A minibinder against phosphate propanoyltransferase

The binder covered an exposed strand on phosphate propanoyltransferase from Mollicutes bacterium, along with a nearby phenylalanine and part of a helix. The strand offered backbone groups for pairing and hydrophobic side chains bordered by charged ones. All structures and outcomes here came from a prediction model and may not reflect real binding.

Target sequence: MKITMGVSKRHAHLTKEVYKELFGLDELEVRNSINQPGEFASTSTIDIKWFDKVIERVRIVGPLRDYNQIEISRRDAAFLGINPPVRKSGDVENSHPIVLRGPKKEILLNVGLVIAQRHVHMDDEIAGKYGFKDEEKVLIYKDGKELYDAHIKIKNPSYLELHLDDEESEKYNLKQNDEVEVVKCGK

Starting binder, 68 residues: MMTREEKEKRLIELAKELVSKGLNLILELDLDMEERIAIMEEAVEENKGRKPVPNEIVTAASPSSRRR

Binder Leu25, Leu27 and Leu29 made backbone hydrogen bonds to target Leu108, Glu106 and Lys104. The binder's first helix lay over target Phe51, Pro97 and Leu108, its Asn24 hydrogen-bonded to target Asn110, and its Arg36 formed a salt bridge with target Glu106. Each mutant was built on the running best, initially this design, and compared with it.

With arginine in place of Ile12 and alanine in place of Leu29, the binder was predicted to bind much more tightly. Arg12 lay against target Phe51 as isoleucine had. Ala29 gave up the leucine's contacts with target Arg101 and Glu106 but kept the backbone bond to Lys104. A small side chain may fit more easily among those long charged residues, and arginine can lie flat on an aromatic ring, but the two effects could not be separated. Both mutations were carried forward.

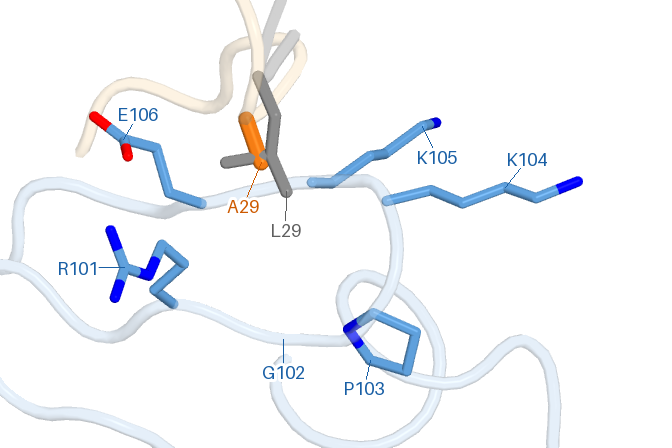
Alanine in place of Leu29 beside target Arg101 and Lys104 to Glu106, with the old side chain gray, the new one orange and the target's residues blue. Here and below, any dashes link polar atoms that lie close in one sampled model; only those that persist from model to model count as bonds in the text.

Phenylalanine in place of Ile37, with glutamine in place of Met40, made binding much less likely by the model, which could no longer place the binder reliably. Neither original residue, both in the second helix, had consistently touched the target, so any damage was probably to the binder's own fold.

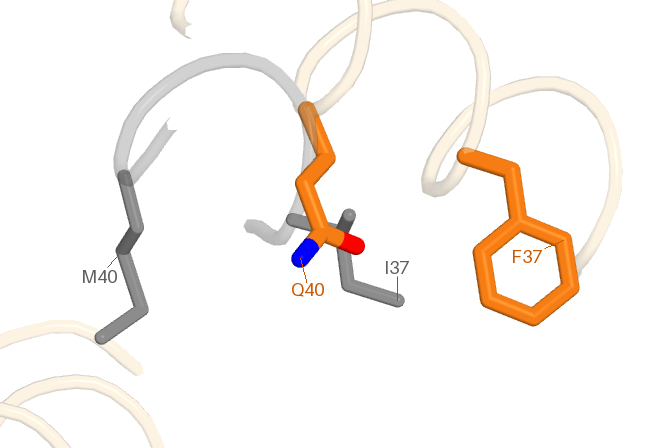
Phenylalanine in place of Ile37 and glutamine in place of Met40, overlaid on the earlier pose, with no target residue near enough to draw.

The next mutant paired glutamine in place of Met40 with serine in place of Asn47 and was far inferior by the score. Again the original residues lay off the interface, and again the placement became uncertain. Suspicion fell on the shared glutamine, a polar substitute for a methionine that may support the fold, though it was never tested alone.

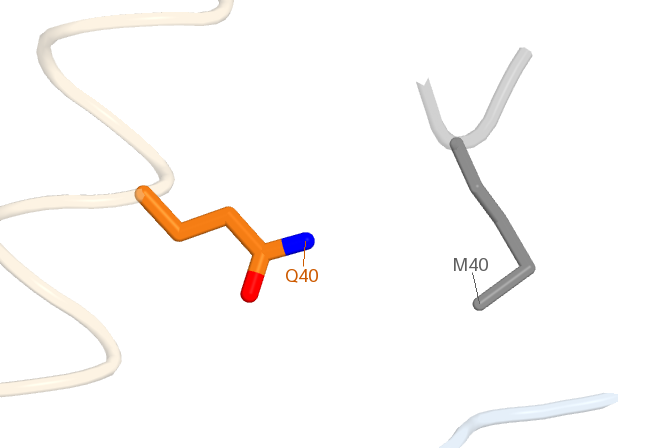
Glutamine in place of Met40, overlaid on the earlier pose, with no target residue in range.

Isoleucine in place of Asn24 and lysine in place of Arg36 were predicted to impair binding severely. Lys36 preserved the salt bridge to target Glu106. Ile24, in the loop before the binder's strand, still touched target Leu109 but lost Ile107 and the hydrogen bonds to Asn110, which a hydrocarbon side chain cannot make. That seemed the likelier cause, and a new salt bridge from binder Glu28 to target Lys105 did not compensate.

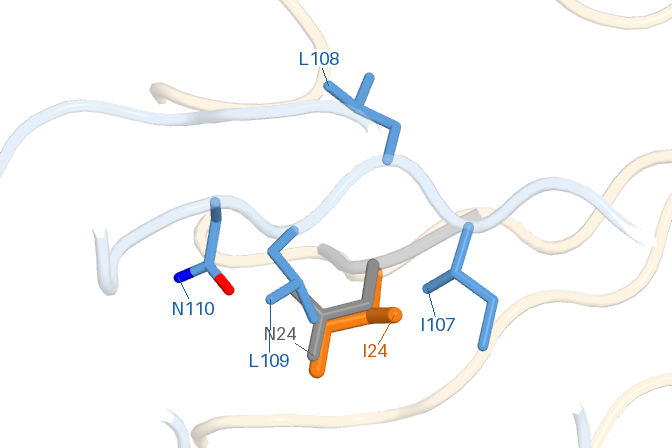
Isoleucine in place of Asn24, with target Ile107 to Asn110.

A mutant with tyrosine in place of Leu25 and leucine in place of Ile26 was expected to bind much more weakly. It docked differently: position 25 lost its backbone pairing with target Leu108, and position 26 moved from target Lys105 and Ile107 to Trp50, Phe51 and Leu108. The bulky ring, or the loss of a strand-favoring branched residue, may have upset the pairing.

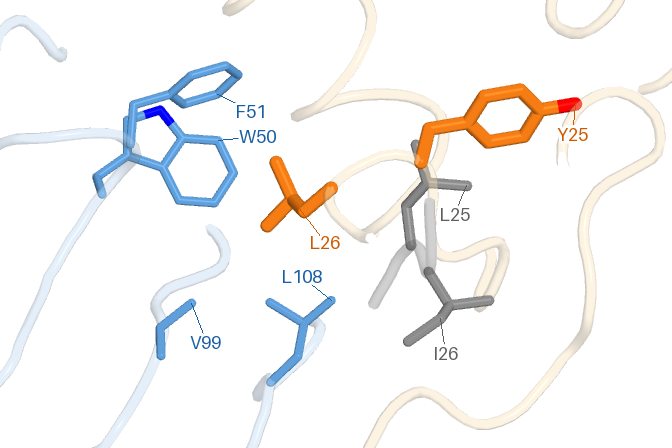
Tyrosine in place of Leu25 and leucine in place of Ile26 near target Trp50, Phe51 and Leu108, with the old binder overlaid on the new pose.

Glycine in place of Ala15, together with alanine in place of Leu27, left the binder far less likely to bind by the model. No dependable complex emerged. Ala15 had touched target Phe51, and Leu27 had paired with target Glu106 through its backbone. Alanine can make that same bond, so a destabilized helix or lost support beneath the strand was more plausible.

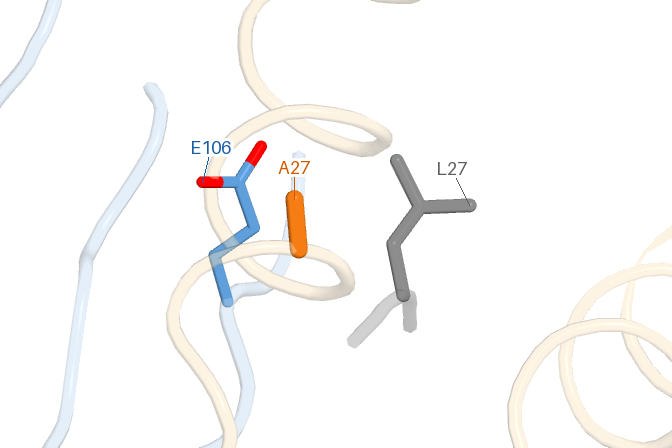
Alanine in place of Leu27 near target Glu106, overlaid on the earlier pose.

Putting glycine in place of Ala29 and aspartate in place of Arg36 gave a mutant far inferior by the score. Gly29 lost the backbone bond to target Lys104 and only grazed Glu106, while Asp36 lost the salt bridge to that glutamate. The binder shifted, gaining a salt bridge from its Arg4 to target Asp52 but lifting its Leu18 and Val19 off target Leu108. Added flexibility and reversed charge could each have loosened the strand's end.

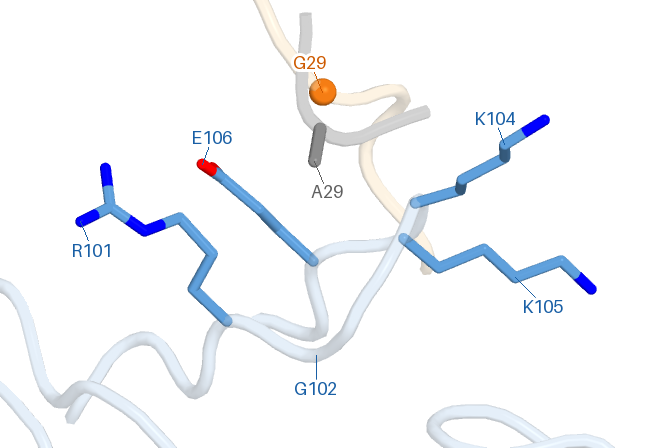
Glycine in place of Ala29, with target Arg101 and Lys104 to Glu106.

Predicted binding was much weaker with aspartate in place of Ile26 and tyrosine in place of Arg36. The model found no convincing arrangement. Ile26 had rested on target Ile107 and Lys105, a largely hydrophobic seat poorly suited to a short acid, and tyrosine could not reproduce the salt bridge to target Glu106.

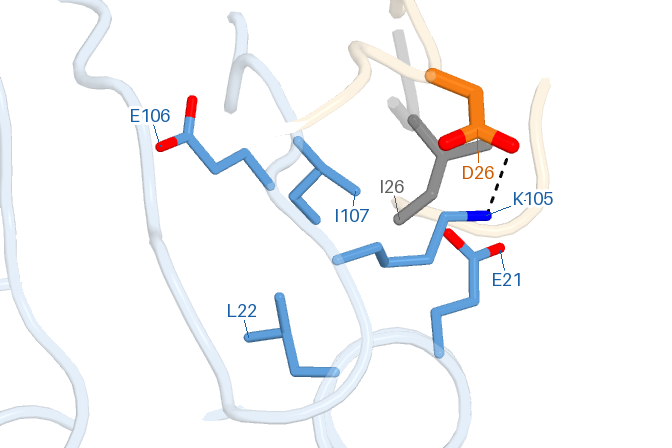
Aspartate in place of Ile26, with target Glu21, Leu22, Lys105 and Ile107.

Asparagine in place of Arg12 and aspartate in place of Glu28 were predicted to impair binding, by a clear but not large margin. Asn12 still met target Phe51, and Asp28 turned a glancing contact into a salt bridge with target Lys105. However, binder Asn24 and Ile57 left target Ile107, and Ile57 also left Glu17. An exposed ion pair may have been worth less than that packing.

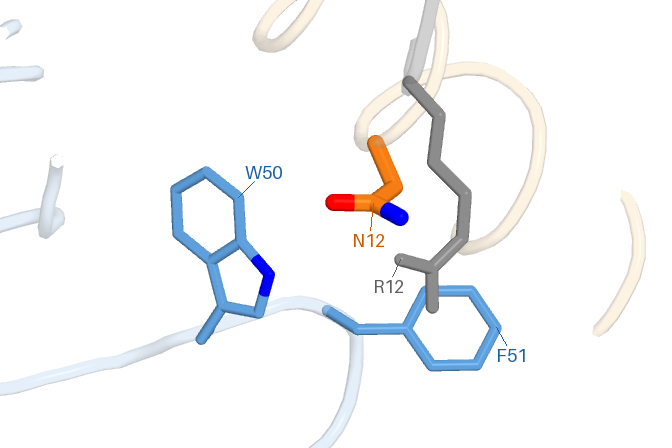
Asparagine in place of Arg12, with target Trp50 and Phe51.

With phenylalanine in place of Arg12 and proline in place of Asn55, the mutant was far inferior by the score. Phe12 reached target Trp50 as well as Phe51, and Pro55 touched target Asn110 where the asparagine had made no lasting contact. These additions did not explain the decline, though proline might have strained the binder's loop.

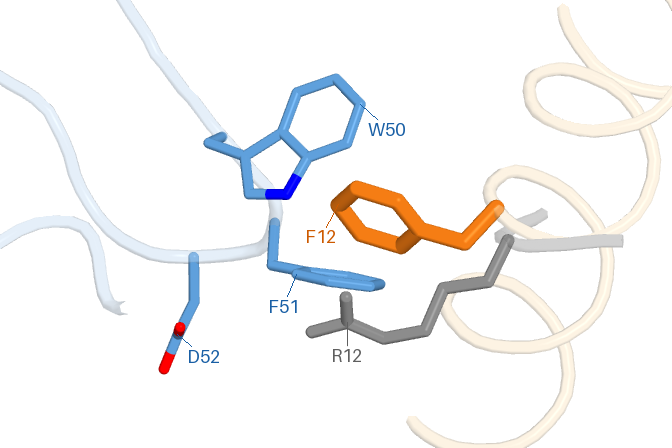
Phenylalanine in place of Arg12, with target Trp50, Phe51 and Asp52.

Serine in place of Asn47 and serine in place of Thr59 made the binder more likely to bind, by the model. Neither position, one in the second helix and one in a loop, engaged the target consistently before or after, so their contacts offered no explanation. Both mutations entered the running best. That Ser47 was acceptable here strengthened the earlier suspicion of glutamine at position 40.

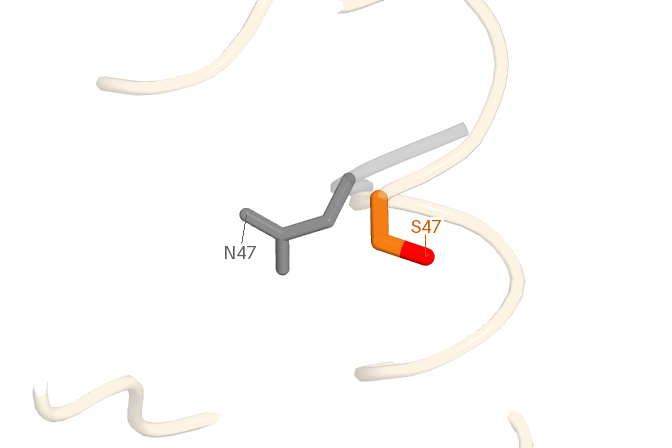
Serine in place of Asn47, with no target residue close enough to show.

Isoleucine in place of Arg12 and leucine in place of Ala29, both starting residues, were predicted to weaken binding greatly. Ile12 still touched target Phe51. Leu29 added contact with target Glu106 but lacked the alanine's backbone bond to Lys104. This confirmed the model's preference for the arginine and alanine pair without showing which mattered more.

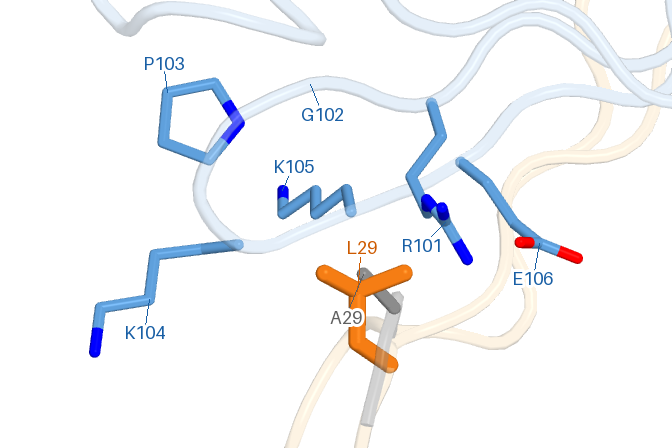
Leucine in place of Ala29, with target Arg101 and Lys104 to Glu106.

Combining isoleucine in place of Arg12 with tyrosine in place of Asn24 made binding much less likely by the model. The binder's position became uncertain. Isoleucine at 12 had been compatible with docking before, which pointed to the tyrosine, probably too large to mimic the asparagine's hydrogen bonds to target Asn110.

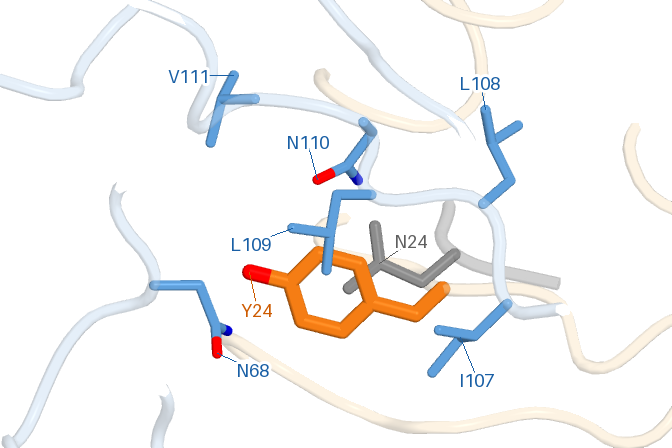
Tyrosine in place of Asn24, with target Asn68 and Ile107 to Val111.

The mutant carrying tyrosine in place of Arg12 and threonine in place of Glu28 was expected to bind far more weakly, and could not be docked with confidence. Glu28 had only brushed target Lys104 to Glu106, so its contacts explained little. Tyrosine may have suited the site beside target Phe51 less well than a flexible arginine.

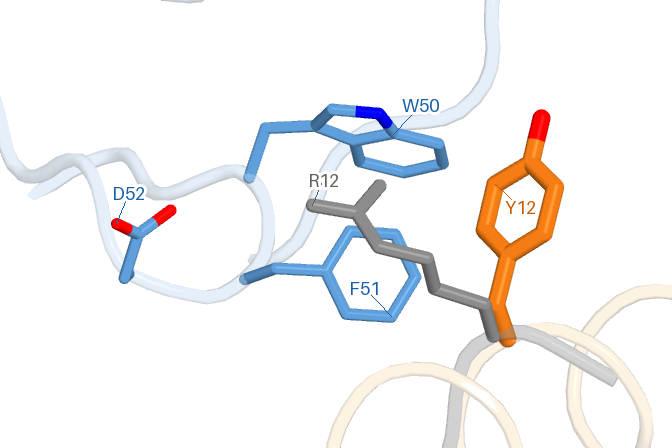
Tyrosine in place of Arg12 near target Trp50, Phe51 and Asp52, overlaid on the earlier pose.

Valine in place of Ala15 and tyrosine in place of Ile57 left predicted binding about unchanged. Val15 added target Trp50 and Leu108 to its contact with Phe51. Tyr57 kept target Ile107, exchanged Glu17 for Val18 and Leu109, and hydrogen-bonded to Asn68. Meanwhile binder Val19 left target Leu108 and binder Asn24 left Ile107, so gains and losses may have cancelled. Neither mutation was kept.

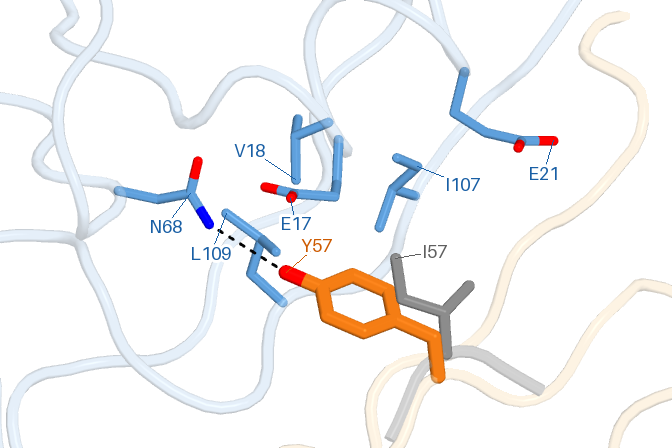
Tyrosine in place of Ile57, with target Glu17, Val18, Asn68, Ile107 and Leu109.

Lysine in place of Leu11 and serine in place of Arg12 were predicted to impair binding sharply, and no reliable placement remained. Both original side chains had covered target Phe51. A charge at position 11 and a very short polar residue at 12 probably left that ring poorly buried.

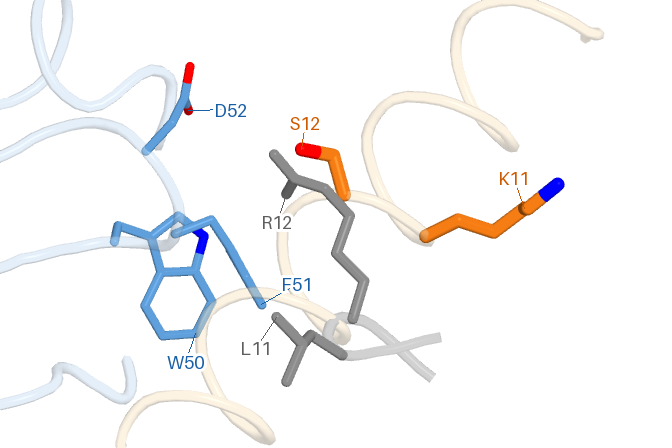
Lysine in place of Leu11 and serine in place of Arg12 near target Trp50, Phe51 and Asp52, overlaid on the earlier pose.

A mutant with lysine in place of Leu27 and phenylalanine in place of Ile57 was far inferior by the score. The model could not settle on a complex. Leu27 had paired with target Glu106, and Ile57 had touched target Glu17 and Ile107. Since a ring had been tolerated at 57, lysine was the stronger suspect, perhaps removing the same hydrophobic support that alanine had.

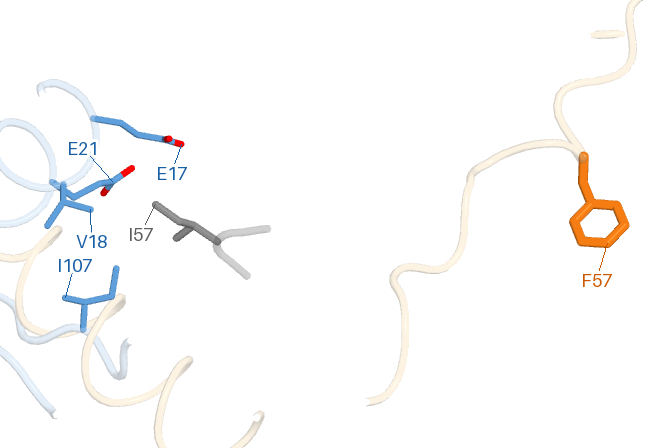
Phenylalanine in place of Ile57 near target Glu17, Val18, Glu21 and Ile107, overlaid on the earlier pose.

Leucine in place of Val19, with phenylalanine in place of Asn55, was predicted to bind much more weakly. Leu19 retained the valine's contacts with target Pro97, Leu108 and Asn110, but Phe55 lost a hydrogen bond to Asn110 that Asn55 made in the running best. Binder Leu18, Asn24 and Ile57 also lost contact with target Leu108, Ile107 and Glu17 respectively, suggesting that the added bulk had eased the surfaces apart.

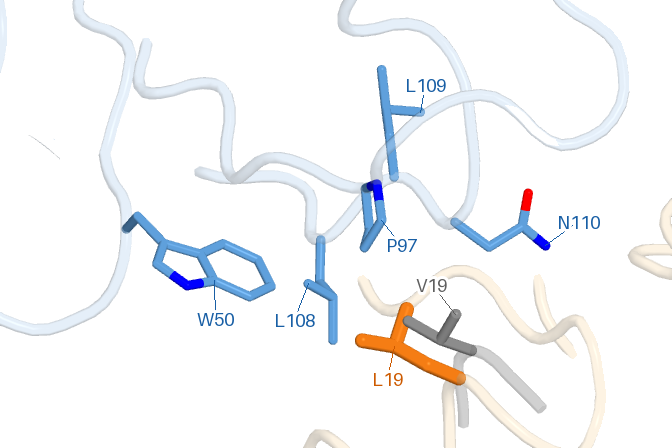
Leucine in place of Val19, with target Trp50, Pro97 and Leu108 to Asn110.

The best design overall carried Arg12, Ala29, Ser47 and Ser59. It was far superior to the start by the score, and its predicted interface was confident.

Final sequence: MMTREEKEKRLRELAKELVSKGLNLILEADLDMEERIAIMEEAVEESKGRKPVPNEIVSAASPSSRRR

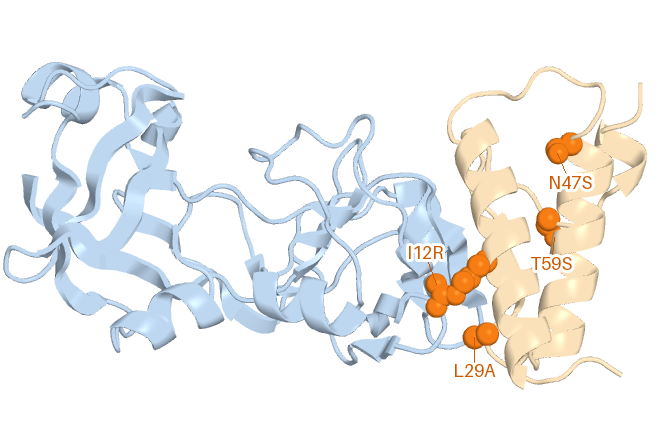
The final complex, with the target pale blue, the binder pale orange and the side chains that differ from the start as orange spheres.

The predictions favored a binder strand paired with target Lys104 to Leu108, with hydrophobic residues at binder positions 25 to 27 and alanine at 29. At one end, target Asn110 was best met by binder Asn24, Asn55 and the Gly22 backbone; at the other, target Glu106 by binder Arg36. Binder Leu11, Arg12 and Ala15 covered target Phe51, Leu18 and Val19 covered Leu108, and Ile57 met Ile107, with room for valine at 15 and tyrosine at 57.

Because mutations came in pairs, these preferences remained inferences. The model disfavored mutants with glycine at binder positions 15 or 29, charges at 11, 26 or 27, glutamine at 40, or replacements for the asparagines at 24 and 55. Extra contacts alone did not improve predicted binding, particularly when they came at the expense of the fit around target Ile107 and Leu108.